Changing a minibinder against single-stranded DNA-binding protein

Target, single-stranded DNA-binding protein: MASVNKAILIGNLGSDPEVRYSPDGSAIANIRIATTESWKDKSGEKQEKTEWHRVVFYGRTAEVVGEYLKKGSAVYVEGRIQTRKWQDKDGQDRYTTEIVGDRMQMLGGRGGASFDSQDSAPPSSGRSQPQSRPAQQKGGFDDMDDDIPF

Starting binder: GELEERARRAAEEAVEIILEAPDNGEPFSEGVYTYLFNLAWDVTEEYLEELGEKDADFKGAFDKVYEVFEREFYARVPPEVIERLERRRRQ

Backbone model:
């Protein structure tokens, strides 16, 4: 039996990426992407729905994500869909659906040039991200709100 | 605090799951480090939702959870187990 598991998204980041480095030095990054659909209903009124997607990246792609993307960045993402089961504080099963990204391309607008981080090596200078670990989290929550208020 | 206690309990559960993982890598097809990172995200979201502070304080809370994971998980799981599961990670 043949199968495919593929997700393709174009949208905007809802917050700065969260980035960490594993003990072997590989980067791990998570972003939330907003996608918005518009349509007209049967009465002719415009409708709109925004869906939020969690995307996790590993390795070279995660390094590029952490170095170049920020809240509001426009991106193209390819990956696979994965649902993880875990238990909440009350012992109830929770299911989180996320996309494991294997390709990311920056779309112009906020950050400038687009990069295809899956099919091309990040610039060597793009690996400077290892030094921006937890140092960016001085109280964490307040930085996102204070620096770029909406 | 409470967030750190929740993180510790989640880390202990993750340790048990990883130590019992079958050789085929089924629950960790995307890697152990990715699994831990995403679990920390889930714990953080649960905590902040309970407090009614979605998104505003996410980064700081996530950093605390992940720091607990790094401390508790790596103290209990032998590196060779992690390496074995990471080698089976889907590219």

All structures and outcomes here are computational predictions about the binding interface, not measurements.

1. What does N38D/K59M, in helices 2 and 3, do to the starting binder? Result: The mutant is predicted to bind far worse. Binder N38 originally hydrogen-bonds to target N30 and E98, while binder K59 rests against target E18. The mutant has no reliable pose. Aspartate cannot donate a side-chain hydrogen bond and may repel E98, but the paired changes share the outcome. The starting binder remains the working design.

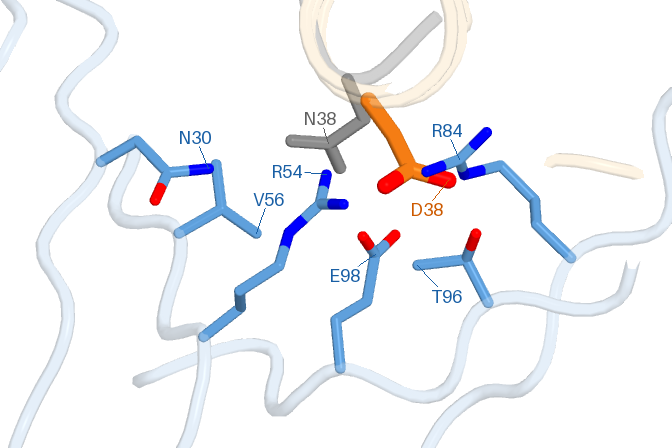
N38D overlaid on the earlier pose near target N30 and E98, with the old side chain gray, the new one orange and target residues blue. Throughout, dashed lines are the polar contacts of just the one model drawn; the text counts only contacts that most of the models share.

2. How does R90E in helix 4 fare? Result: It underperforms in silico and is dropped. Binder R90 lies against target R80 despite their shared positive charge, so glutamate might seem a natural partner. Yet the mutant's placement is uncertain, and the contacts do not explain the setback.

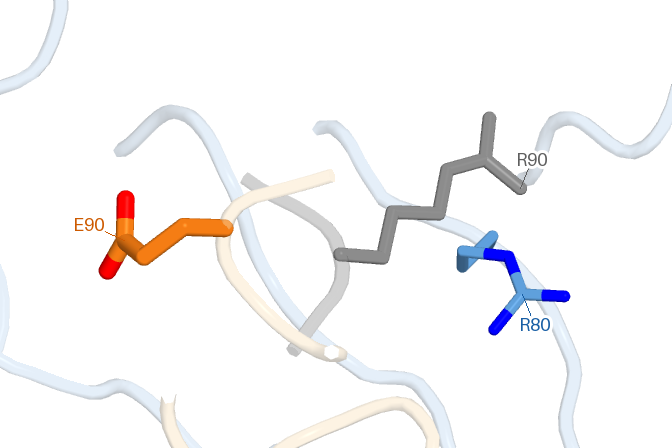
R90E overlaid on the earlier pose, beside target R80.

3. What happens with R6V/E30F/E45L, in helix 1, a loop and helix 2? Result: Predicted binding is far worse, and the working design stays. Binder R6 touches target K89, and binder E30 and E45 form salt bridges with target R80 and R54, respectively. No dependable pose emerges with the hydrophobic replacements. Removing acidic partners for these arginines may contribute, though no change is isolated.

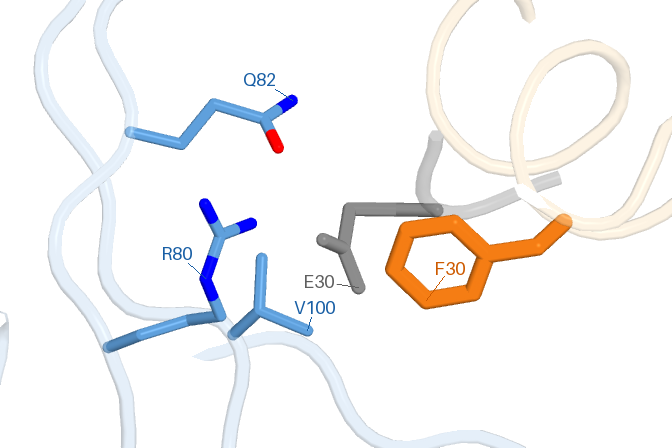
E30F overlaid on the earlier pose, near target R80, Q82 and V100.

4. What about E30Q in that loop? Result: The mutant performs about the same in silico and is not adopted. Glutamine keeps the contact with target V100 but gives up the salt bridge to R80, and binder R90 also stops packing against R80. That salt bridge appears dispensable when a similarly sized polar residue takes over.

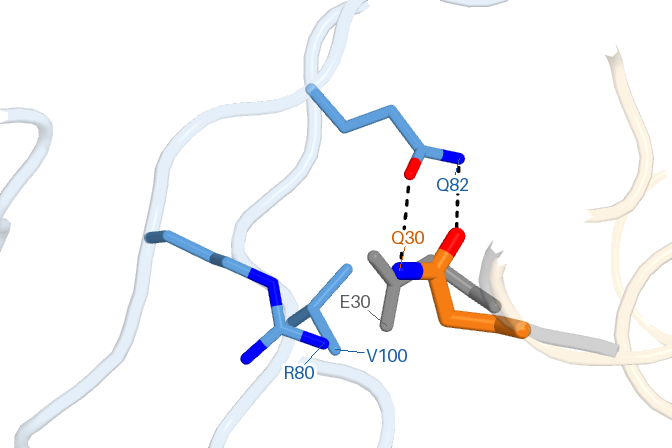
E30Q with target R80, Q82 and V100.

5. How does E46Y/G60Q/D63E, across helices 2 and 3, compare? Result: It is predicted to bind worse and is set aside. Binder E46 touches target W86, D88 and K89, hydrogen-bonding to the K89 backbone. Binder D63 pairs with target R20, while G60 has no consistent partner. The mutant cannot be placed with confidence, so a poor fit of the tyrosine or the longer acid is only a possibility.

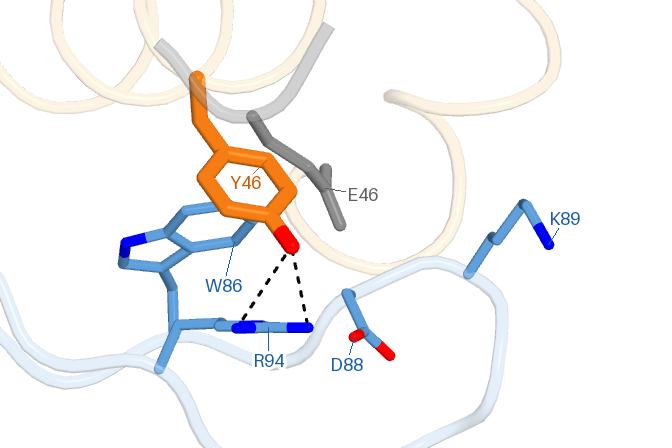
E46Y with target W86, D88, K89 and R94.

6. What does K59S in helix 3 do? Result: The mutant outperforms the starting binder in silico and becomes the working design. The binder's lysine lies against target E18 but also near the positive R20. Serine hydrogen-bonds to E18 instead. Binder F62 loses its contact with E18, and binder D63 no longer sits near that like charge. The gain plausibly comes from a short polar side chain that engages the acid without repelling the neighboring arginine.

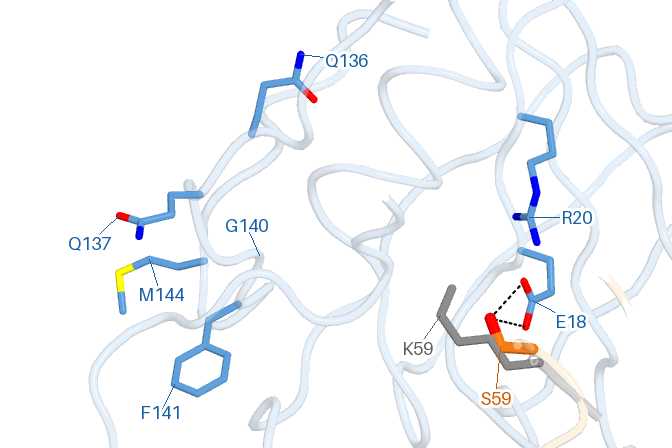
K59S with target residues including E18 and R20.

7. How does F37H in helix 2 fare? Result: Predicted binding is worse, so F37 stays. The binder's phenylalanine spreads across target E18, R20, I28, A29 and N30, whereas histidine reaches only R20 and I28. In this setting, the smaller ring seems to give up packing without earning hydrogen bonds in return.

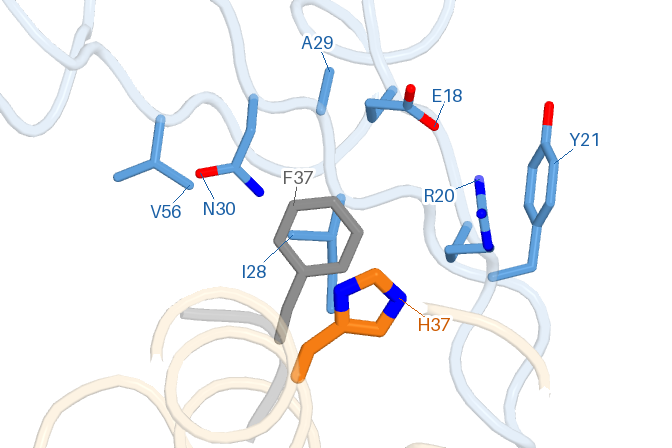
F37H with target E18, R20, I28, A29 and N30.

8. What follows from Y33N/D63E/E70S in helices 2 and 3? Result: The mutant underperforms by a wide margin in silico and is discarded. Binder Y33 covers target S22 and P23, binder D63 bridges to target R20, and binder E70 has no lasting contact. The mutant's pose is unresolved. Losing an aromatic ring against proline could matter, as could D63E, now seen in two weaker predictions but never alone.

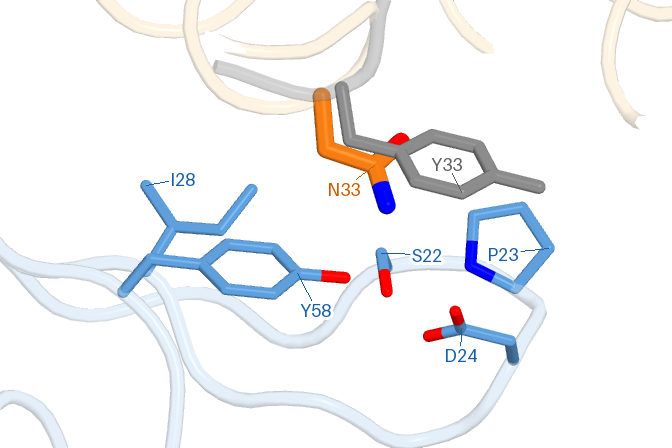
Y33N overlaid on the earlier pose, near target S22 and P23.

9. What does W41Y in helix 2 do? Result: It is predicted to bind far worse, and W41 is retained. The binder's tryptophan lies across target E18, N30, R32 and R54, where its broad ring can meet long polar side chains. Tyrosine yields no trustworthy pose. It may cover this patch less well with the current neighbors.

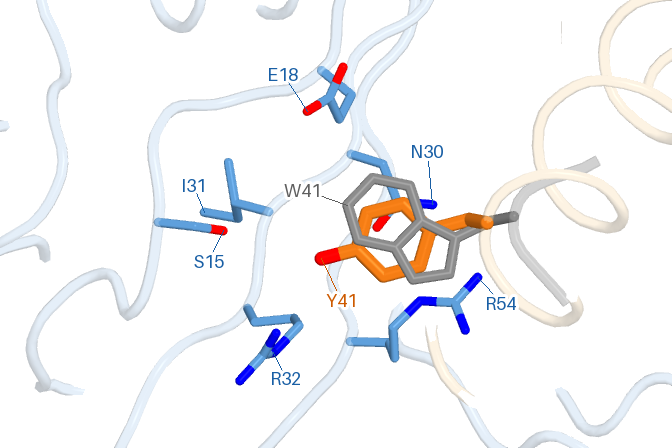
W41Y with target E18, N30, R32 and R54.

10. And E13R/W41Y, in helices 1 and 2? Result: This mutant falls far short of the working design in silico and is not kept. Binder R13 packs against target Q87, which E13 only grazes, and Y41 touches the same residues as tryptophan. Binder F37 gains target V19, but binder E46 loses its contacts with target D88 and K89. That loss may contribute, though the contacts do not fully explain so large a decline.

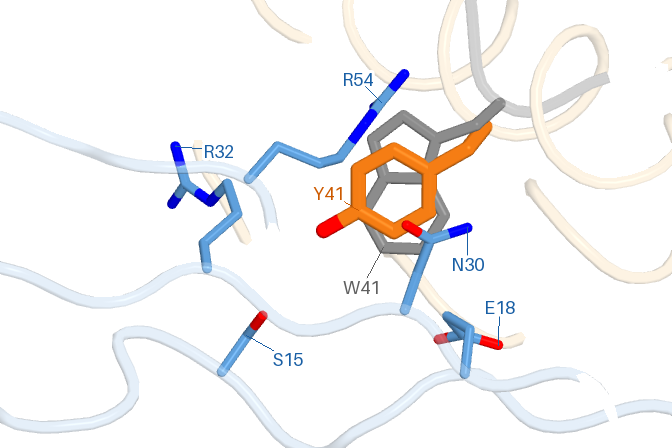
W41Y with target S15, E18, N30, R32 and R54.

11. How does W41M/E45K/E46S, all in helix 2, perform? Result: Predicted binding is far worse, leaving the working design unchanged. The mutant removes the binder's ring at 41, reverses the charge facing target R54, and shortens the side chain beside target W86 and K89. No reliable pose remains. Repulsion from R54 and lost packing are both plausible, but cannot be separated.

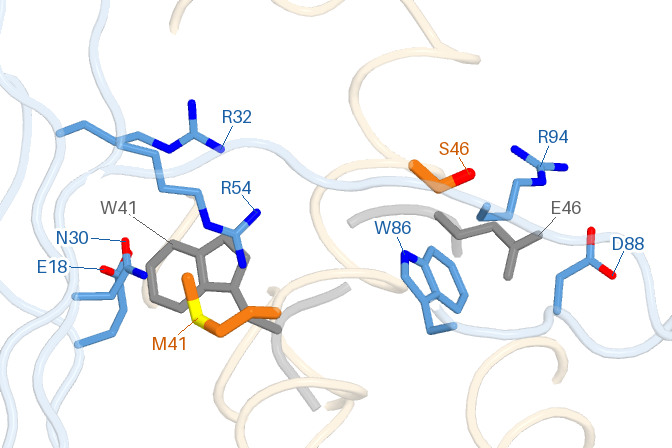
W41M and E46S with target residues including R32, R54 and W86.

12. What comes of N38H/E50K/R89L, in helices 2 and 4? Result: It underperforms in silico and is dropped. Binder H38 trades hydrogen bonds with target N30 and E98 for one with Y58. Binder K50 puts a like charge in place of the salt bridge to target K89, and binder L89 leaves target Y58 and merely brushes D24. Binder Y35, F37 and L39 also lose packing against target R84, E18 and W86, respectively. The cost may be spread across these losses.

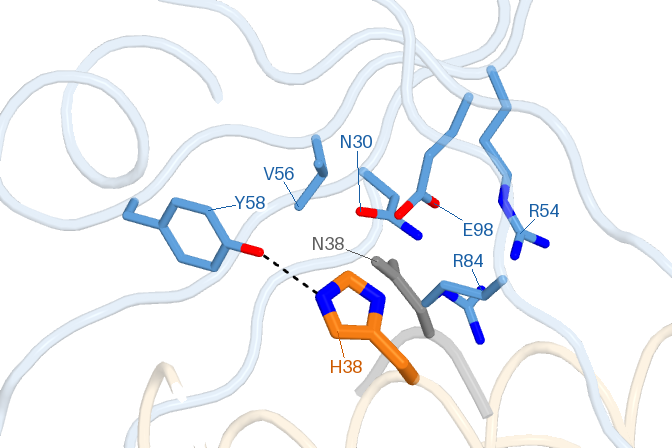
N38H with target N30, V56, Y58, R84 and E98.

13. What happens when helix 2 carries T34A/F37H/W41Y? Result: The mutant is predicted to bind better, and all three changes enter the working design. Binder A34 settles against target I28 and Y58, which threonine only skims. H37 now matches phenylalanine's packing and adds hydrogen bonds to target N30 and the E18 backbone, while Y41 keeps tryptophan's partners. Binder N38 exchanges its hydrogen bond to target E98 for one to Y58, and binder D42 loses its hydrogen bond to target W86. F37H and W41Y each underperform alone, so context matters. The smaller side chains may together let the helix seat more snugly, but no single change can take the credit.

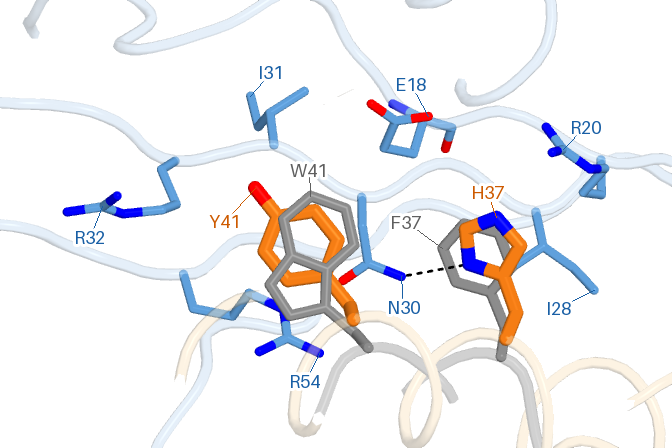
F37H and W41Y with target E18, R20, I28, N30, R32 and R54.

14. How does E46R/Y66K/R90T, across helices 2 to 4, compare? Result: It underperforms heavily in silico and is rejected. In the working design, binder E46 now forms a salt bridge with target R94 and touches W86 and D88. R46 instead sets positive charge against R94. Binder K66 loses tyrosine's packing on target R20, and T90 has no stable partner. Binder A34 and H37 also lose target Y58 and A29, respectively. Charge reversal and the missing ring are likely contributors.

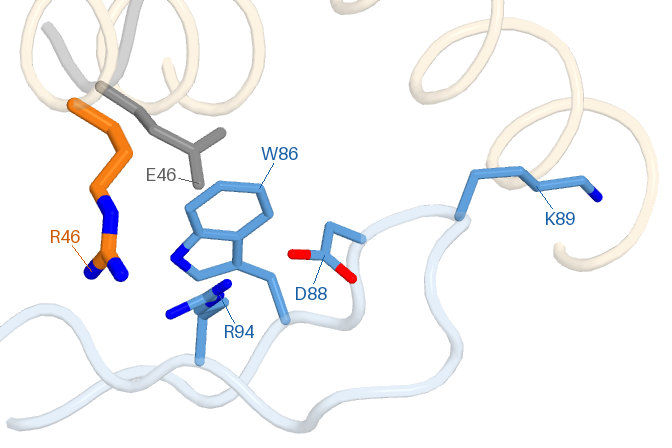
E46R with target W86, D88, K89 and R94.

15. What does P22A/K54L, in helix 1 and a loop, do? Result: The mutant outperforms the working design in silico, and both changes are kept. Binder position 22 has no regular target contact before or after. Binder L54 packs against target R32, where lysine makes no consistent contact, and binder F58 gains target S15. Leucine may suit the arginine's hydrocarbon stem without bringing a like charge, though an indirect effect of P22A cannot be excluded.

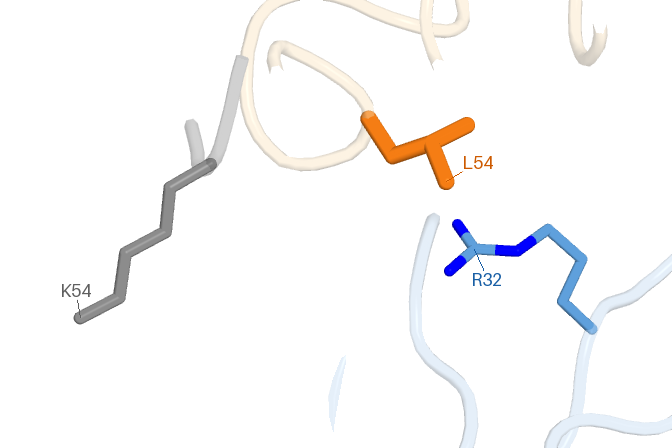
K54L beside target R32, with the unmutated binder overlaid on the mutant's pose.

The best design overall carries P22A/T34A/F37H/W41Y/K54L/K59S. It has a confidently modelled interface and is predicted to bind far better than the starting binder.

Its sequence: GELEERARRAAEEAVEIILEAADNGEPFSEGVYAYLHNLAYDVTEEYLEELGELDADFSGAFDKVYEVFEREFYARVPPEVIERLERRRRQ

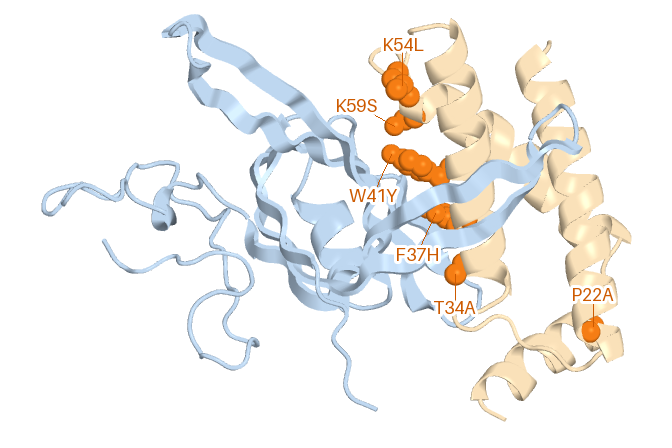
The whole final complex, with the target pale blue, the binder pale orange and side chains that differ from the start as orange spheres.

What does this target want from a binder? The predictions favor helix 2 lying across the target's strands, with binder A34 against target I28 and Y58, H37 hydrogen-bonding to N30 and the E18 backbone, and Y41 covering E18, N30, R32 and R54. These three are favored as a set. Binder N38 supplies an amide for target N30 and Y58, and L39 a hydrophobic contact with W86.

Around that core, the modelled interface pairs binder acids with target arginines: D42 with R54 and R84, E45 with R32 and R54, E46 with R94, and D63 with R20. Binder rings add packing, with Y33 on target P23, and F62 and Y66 on R20. The predictions also favor a small hydrogen-bonding residue at binder 59 and, less certainly, leucine at 54, while binder 30 tolerates glutamine.

They argue against F37H or W41Y alone, and against R90E. On the weaker evidence of combined changes, they also disfavor replacing binder N38, removing the rings at 33 and 66, or placing positive charge at 45, 46 and 50, where the target presents its own.